Predicted effects of sequence edits in a minibinder against a DUF302 domain-containing protein

The target was a DUF302 domain-containing protein from Gammaproteobacteria, and the binder was a 66-residue minibinder.

Target sequence: MMRHLILITLFLQATLAMAQPPITPDDAPIIVYQLQDDYESIKSNLELAITGRGMLISKTLHISEMFERTAADTGLTNNLYGKAESLEFCNIKLSHQMSSVHPANLSICPLTIGIYTLKSQPGELFLSYQRPQMLGNATEAEAALIKLYEGIIREAME

Starting binder sequence: MHIPPGLDASIVLQLREEVAEIFAEADGDPEEARRVVRELFRELKPHGLGEHVKAAHDLYVAEQQQ

Here is the predicted structure of the unmutated complex.
């Protein structure tokens, strides 16, 4: 039984983490957060934050692996990323909300969060998402999607 | 809901019980429960059990949606 290991884990008290602002300007088209932590741990935190909200991760795109795997055929080497992945997920209520404002807002789906490291900045980890820009009277839908991305990312960074 | 291939199902199910206890102790604060699950993941990952914790959490969450 693993109760002794779990009890030891539960004894660790939370350290209050200060909220970190994004490293991008307030009006940037891509919002980026930066932290120092283990890639696999933060990726797992993202997954837990997504699935814990009742959403499915429909695909994980392994971007840096694709660059490396295709380098011989393309002649392009991955000199940028240490690791880079994109988690794709959906939110049914938001999908209905966005579509009801304008049917072309379908193209906002799937929702994605990027996670990556840079060869030039060892020890640094980045999380990113696209700032929503929708057609129609979409202020409320855009705010709801930003709130979802921010909640997932901030939870993952804790 | 599936337990991913290659994971020891008995370990996943034991951890699912622990996840259920974590959520019960958080008493309606699911963000706190998920924070404790994240700490459990970090502690068990060096023992090769990180994927088991994730599977246990996802199994628990799926059961709550029925």
């Amino acid at each position: 039984m693993m109760r002794h290991l779990i009890l030891i884990t539960l004894f660790l008290q939370a350290t209050l983490a200060m909220a970190q602002p994004p490293i991008t300007p307030d009006d940037a088209p891509i919002i980026v957060y930066q932290l120092q932590d283990d890639y696999e741990s933060i990726k797992s935190n993202l997954e837990l934050a997504i699935t814990g909200r009742g959403m499915l991760i429909s695909k994980t795109l392994h971007i840096s692996e694709m660059f490396e795997r295709t380098a011989a055929d393309t002649g392009l080497t991955n000199n940028l990323y240490g690791k880079a992945e994109s988690l794709e997920f959906c939110n049914i209520k938001l999908s209905h909300q966005m579509s009801s404002v304008h049917p072309a807002n379908l193209s906002i789906c799937p929702l994605t969060i990027g996670i990556y490291t840079l060869k030039s900045q060892p020890g640094e980890l980045f999380l990113s998402y696209q700032r929503p820009q929708m057609l129609g009277n979409a202020t409320e839908a855009e705010a709801a999607l930003i709130k979802l991305y921010e909640g997932i990312i901030r939870e993952a960074m804790e | 809901m599936h337990i991913p291939p290659g994971l020891d199902a008995s370990i996943v199910l034991q951890l699912r019980e622990e996840v259920a206890e974590i959520f019960a102790e958080a008493d309606g604060d699911p963000e706190e429960a998920r924070r404790v699950v994240r700490e459990l993941f970090r502690e068990l990952k060096p023992h090769g059990l990180g994927e088991h914790v994730k599977a246990a959490h996802d199994l628990y969450v799926a059961e709550q949606q029925q």

No measured binding data were used here; every structure and every effect described is a computed prediction.

1. With A62E included, the binder was predicted to outbind the baseline, which at this point was the starting design. Residue 62 lies on the binder's third helix. The edit replaced a small, nonpolar alanine with a longer, negatively charged glutamate, yet neither side chain held a steady contact with the target in the models. The contacts therefore do not explain the gain. A62E was carried forward into the baseline.

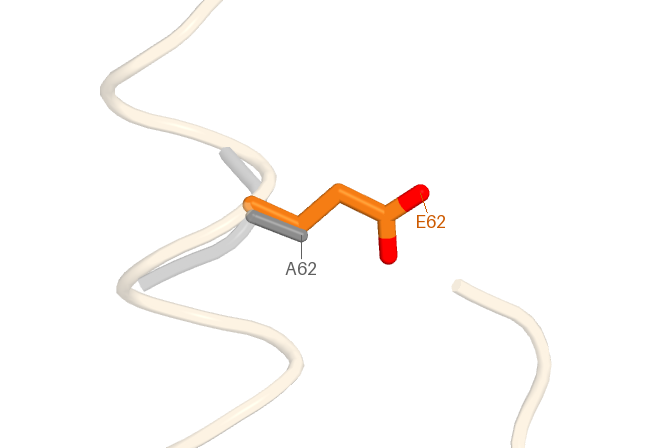
Close-up of A62E, with the old side chain in gray and the new one in orange; no target residue is close enough to be drawn. The close-ups each come from a single predicted structure, whose polar contacts are dashed; some don't hold up in repeat predictions, and the text doesn't count them.

2. The F41L/R42E variant was predicted to lose much of its affinity for the target. Both positions are on the binder's second helix. In the starting design, F41 lay against target S41 and S44, while R42 formed a salt bridge with target D37 and also touched S41. The variant's complex was not modelled with confidence, so its new contacts cannot be read. Placing a negative charge at 42, near the acidic D37, probably contributed, but the loss of the aromatic ring at 41 was not tested separately. The baseline was unchanged.

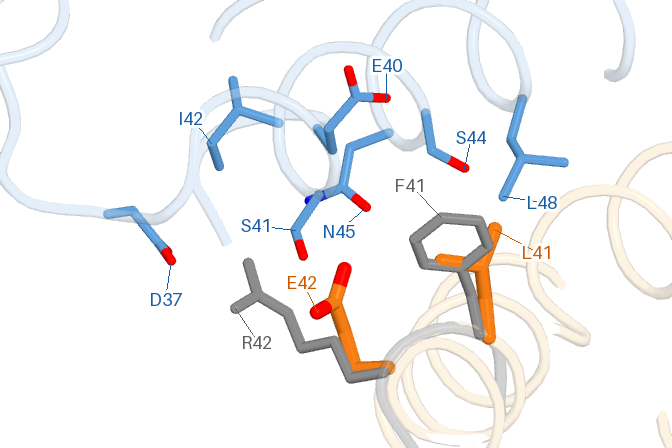
Close-up of F41L/R42E laid onto the earlier design's pose, with target residues D37, E40, S41, I42, S44, N45 and L48.

3. Compared with the baseline, the L49M/H57L variant may well bind the target much more tightly, according to the prediction. Both edits are on the third helix. Residue 49 had no steady target contact before or after. Histidine 57 had rested on target L48; leucine in its place reached L48, T51 and G52. The binder also shifted on the target: R34 gained contacts with R53 and E155, and F41 gained one with L48, while R34 gave up a hydrogen bond to the backbone of G52, V37 its contact with L48, and R38 its contact with N45. A likely reason for the gain is the greasier side chain at 57 facing L48, although the two edits were not separated. Both entered the baseline.

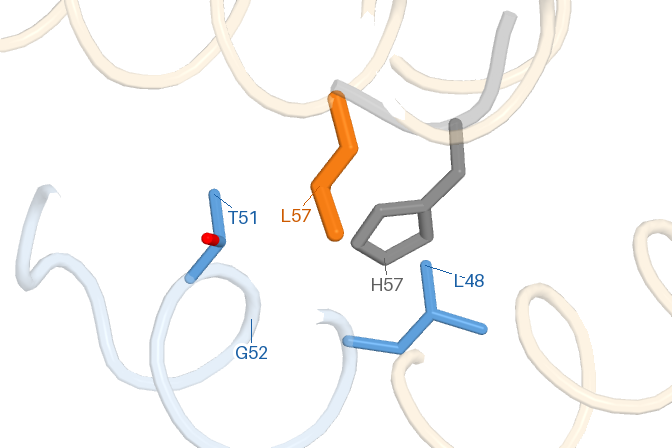
Close-up of H57L, with target residues L48, T51 and G52.

4. R42K was assessed next; the binder was predicted to perform like the baseline. In the baseline's shifted pose, R42 on the second helix made a hydrogen bond to the backbone of target E158. The lysine kept the positive charge but had only a marginal contact with E158. The modelled hydrogen bond therefore appeared to contribute little. The baseline was kept.

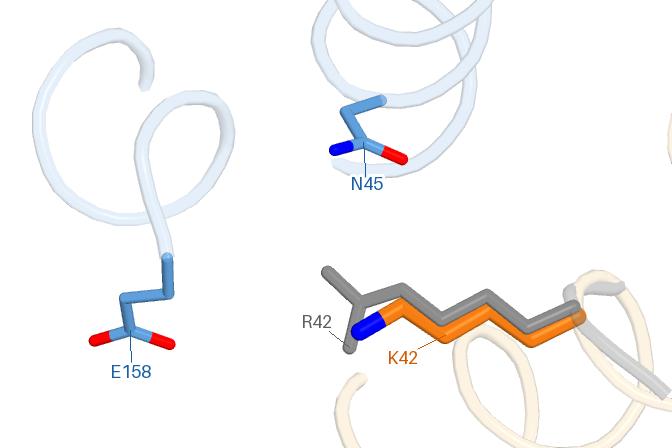
Close-up of R42K, with target residues N45 and E158.

5. The best guess from the prediction is that P30S left binding unchanged. Residue 30 is on the second helix, and neither the proline nor the smaller, polar serine had a steady contact with the target. A neutral result is consistent with a position away from the interface. The baseline stayed as it was.

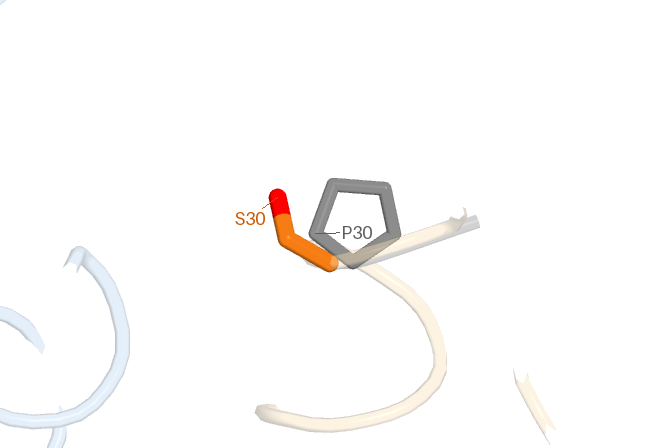
Close-up of P30S; no target residue is close enough to be drawn.

6. Of note, D58E was expected to leave the complex with the target essentially unchanged. D58, on the third helix, made a hydrogen bond to target T51. Glutamate, which has the same charge and a longer side chain, still lay against T51 but without the hydrogen bond. Retaining the acidic group and the contact with T51 may have been enough to hold the affinity. The edit was not carried forward.

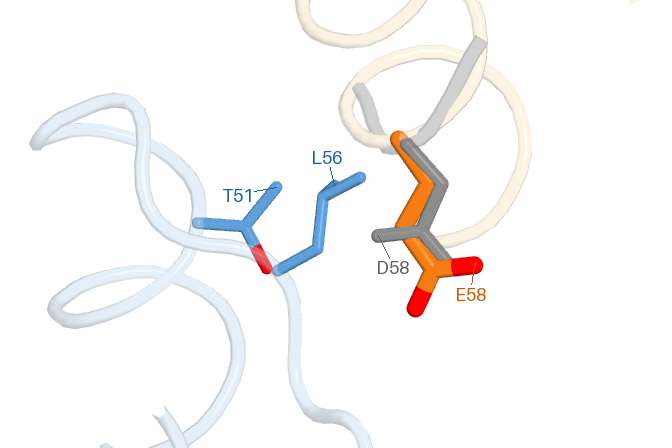
Close-up of D58E, with target residues T51 and L56.

7. With K54S/Q65I included, the binder was predicted to underperform the baseline by a wide margin. Both residues are on the third helix. K54 made a salt bridge with target E47, a hydrogen bond to S44 and further contacts with S44, E47 and L48. Q65 made a hydrogen bond to the backbone of target G54. No reliable complex was modelled for the variant. Serine is short and uncharged, so it could not replace the salt bridge to E47, which offers one plausible reason; the share due to Q65I remains unknown. The baseline was retained.

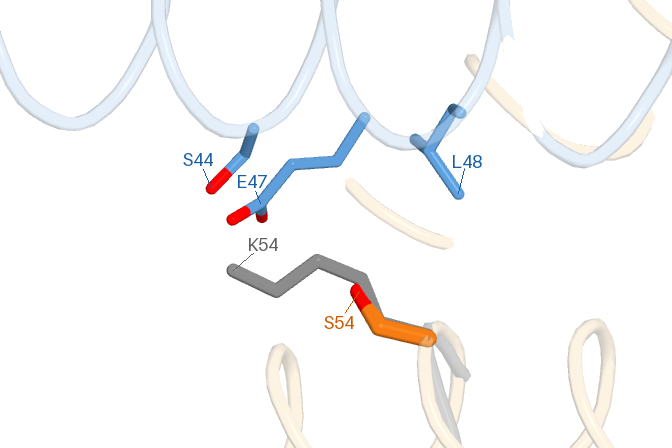
Close-up of K54S, with target residues S44, E47 and L48.

8. The R38K/R42I variant was predicted to keep about the affinity of the baseline. These residues are on the second helix. R38 had formed salt bridges with target E155 and E158; K38 instead made a hydrogen bond to the backbone of E155. R42 had made a hydrogen bond to the backbone of E158, whereas the nonpolar isoleucine had no steady contact. The near-even result may mean that these lost polar contacts mattered little, or that the two edits offset each other; the pair alone could not tell. Neither was carried forward.

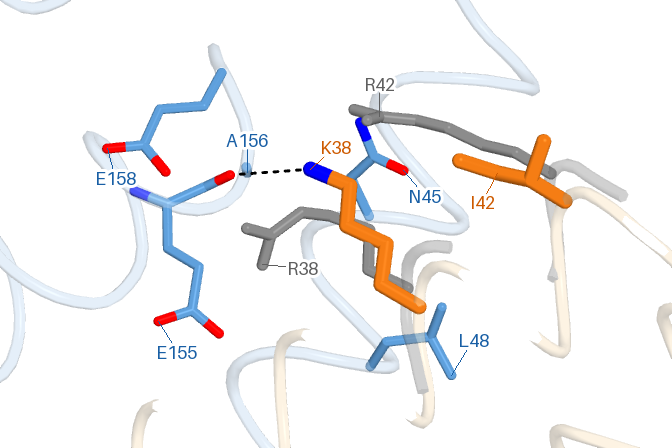
Close-up of R38K/R42I, with target residues N45, L48, E155, A156 and E158.

9. Taken alone, the K54T variant may well bind the target far less tightly than the baseline, by prediction. Here a confident pose was available. Threonine still touched target S44 and L48, but the salt bridge with E47, the hydrogen bond to S44 and the contact with E47 were gone. Elsewhere, R34 lost its packing against E155. The loss of positive charge opposite E47 is the most direct explanation. The baseline kept its lysine.

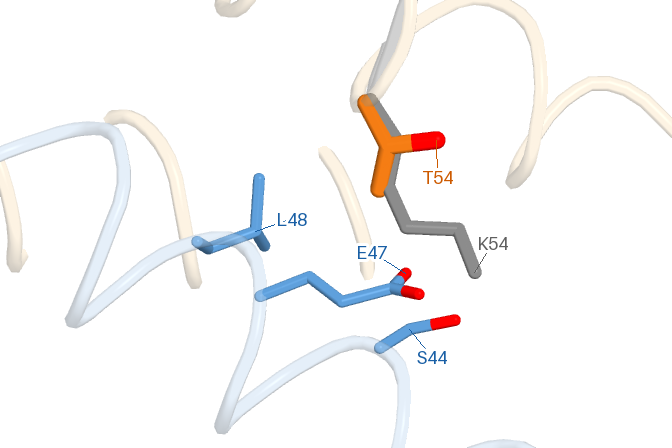
Close-up of K54T, with the old binder laid onto the new pose and target residues S44, E47 and L48.

10. R42N was assessed; the binder was predicted to perform like the baseline. The shorter, uncharged asparagine had no steady contact with the target, so the hydrogen bond from R42 to the backbone of E158 was lost. Elsewhere, R38 gained a contact with target L48, while K54 lost its packing against S44 and L48. As with lysine at this position, the result suggests that the contact made by R42 was not essential. The baseline did not change.

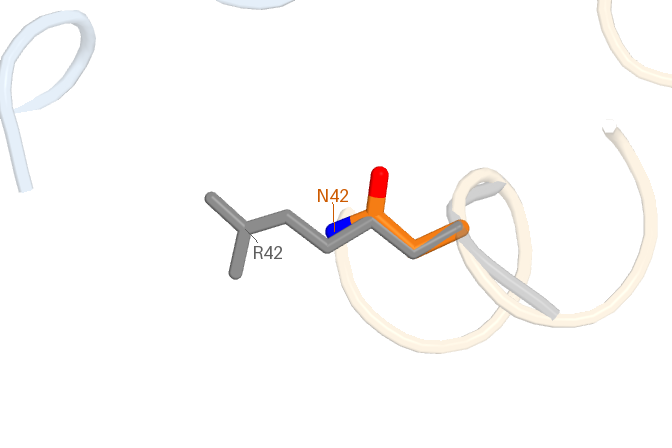
Close-up of R42N, with the old binder laid onto the new pose; no target residue is close enough to be drawn.

11. The best guess from the prediction is that R38K, tested on its own, strengthened binding. The modelled salt bridges from R38 to target E155 and E158 gave way to hydrogen bonds from K38 to the backbone of both residues, together with packing against N45. Lysine kept the positive charge beside these two acidic residues, which may be why the exchange was tolerated; the contacts do not clearly show why it was better. R38K joined the baseline.

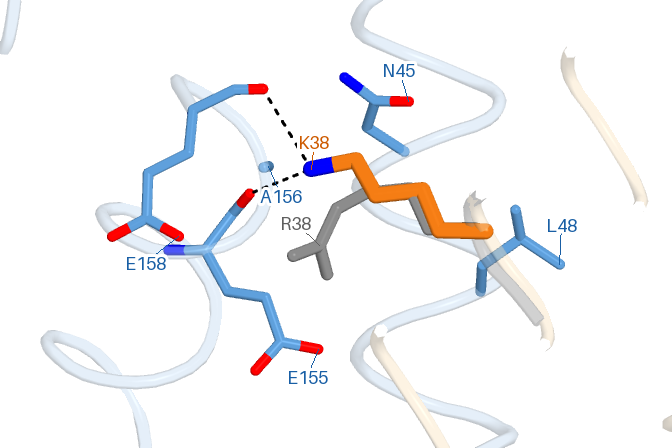
Close-up of R38K, with target residues N45, L48, E155, A156 and E158.

12. Of note, R34Q was expected to weaken the complex with the target severely. R34, on the second helix, formed a salt bridge with target E155 and packed against G52, R53 and E155, despite lying close to the like-charged R53. Glutamine kept contact with G52 and made a hydrogen bond to its backbone, but it no longer engaged E155 or R53. K38 also lost its contact with N45. Losing the charge that paired with E155 probably accounts for much of the drop. The baseline was unchanged.

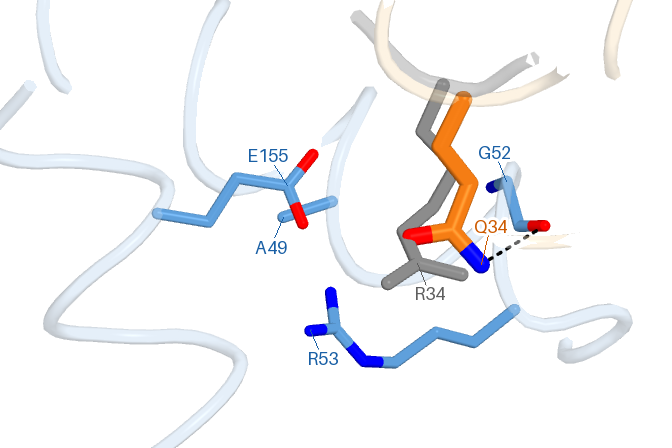
Close-up of R34Q, with target residues A49, G52, R53 and E155.

13. With R34Y/E62I included, the binder was predicted to fall far short of the baseline. In the baseline, R34 made the contacts described above, and E62 on the third helix now rested against target L56. The variant's complex could not be modelled with confidence, so its contacts are unknown. Tyrosine is large and aromatic but cannot supply the positive charge that faced E155, a likely contributor; the effect of E62I was not isolated. Neither edit was kept.

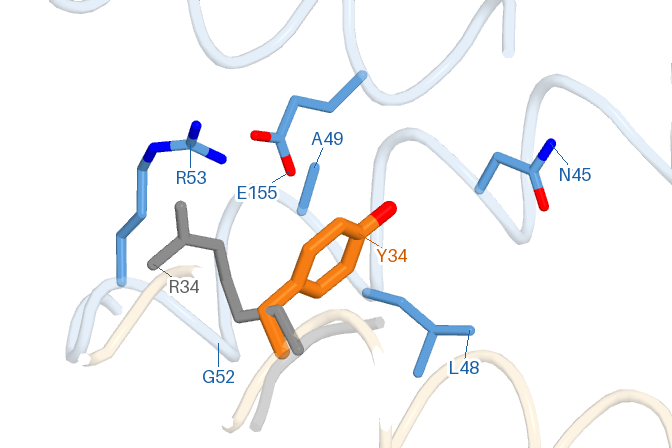
Close-up of R34Y, with target residues N45, L48, A49, G52, R53 and E155.

14. The K54E variant was predicted to lose a great deal of affinity for the target. This single edit reversed the charge at a position where lysine had paired with target E47 and also contacted S44 and L48. No confident complex resulted. Repulsion between the new glutamate and E47 is the simplest inference. The baseline kept K54.

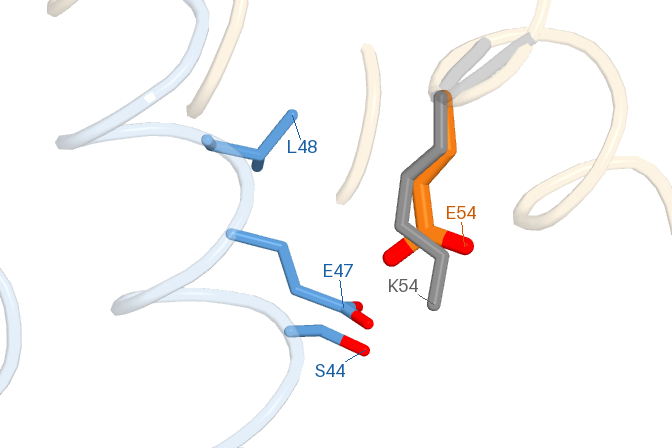
Close-up of K54E laid onto the earlier design's pose, with target residues S44, E47 and L48.

15. Compared with the baseline, the V37M/K54N variant may well bind the target far less tightly, by prediction. V37, on the second helix, had only a marginal contact with target L48, whereas K54 held its salt bridge with E47 and its contacts with S44 and L48. The new pose was too uncertain to interpret. Asparagine is polar but uncharged and could not restore the pairing with E47, which probably mattered; any effect of V37M is hidden within the pair. The baseline was retained.

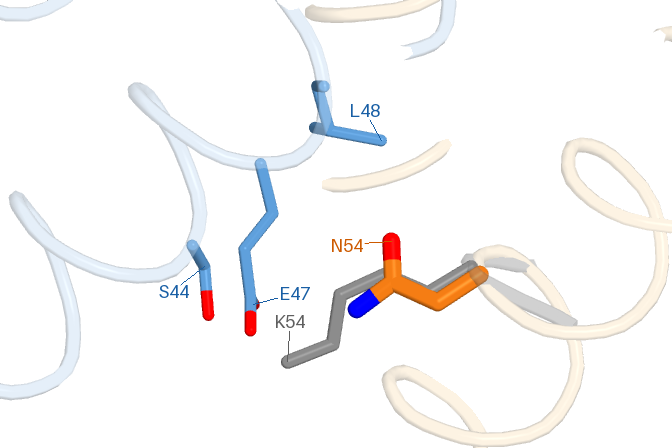
Close-up of K54N laid onto the earlier design's pose, with target residues S44, E47 and L48.

16. K54R/E62H was assessed; the binder was predicted to underperform the baseline. Arginine preserved the salt bridge with target E47 and the packing against E47 and L48, but lost the hydrogen bond and the contact with S44. H62 still lay against L56, as E62 had. The missing S44 contacts may have contributed, but the pair does not show which edit was responsible. Neither was carried forward.

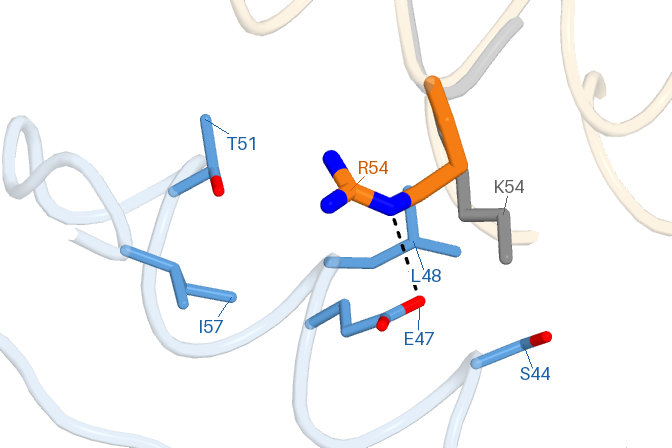
Close-up of K54R, with target residues S44, E47, L48, T51 and I57.

The best design overall was therefore the baseline established by R38K, which combined A62E, L49M, H57L and R38K. It was predicted to bind far better than the starting design, with a confidently modelled interface.

Final binder sequence: MHIPPGLDASIVLQLREEVAEIFAEADGDPEEARRVVKELFRELKPHGMGEHVKAALDLYVEEQQQ

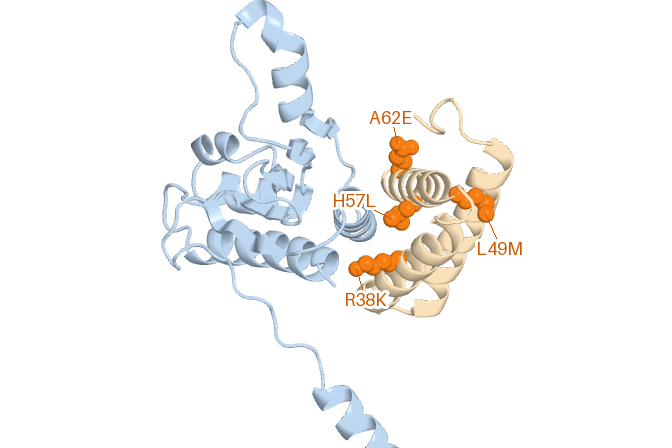
The whole final complex, with the target in pale blue, the binder in pale orange and the side chains that differ from the start shown as orange spheres.

For this target, the predictions favored a binder that places positive charge opposite its acidic residues and a nonpolar side chain over L48, T51 and G52. Lysine at binder position 54 was the most thoroughly tested requirement: threonine and glutamate each failed badly alone, serine and asparagine failed in pairs, and arginine was in a losing pair despite keeping the salt bridge with E47. At position 34, arginine was favored for its pairing with E155; glutamine alone was much worse, and tyrosine was in a failed pair. Lysine was preferred to arginine at 38, near E155 and E158.

Leucine at 57 suited the L48 region, although its gain was shared with L49M. Phenylalanine at 41 contacted S44 and L48 in the final model, but its importance was never isolated. Position 42 tolerated lysine or asparagine; glutamate there appeared only in a failed pair, so avoiding it is a cautious inference. Glutamate at 62 was favored over alanine for reasons the contacts did not reveal, and glutamine at 65 remained untested on its own. Positions 30 and 58 accepted the single edits tried. Above all, the predictions advise against removing or reversing the positive charge at 54, and against giving up the charge at 34.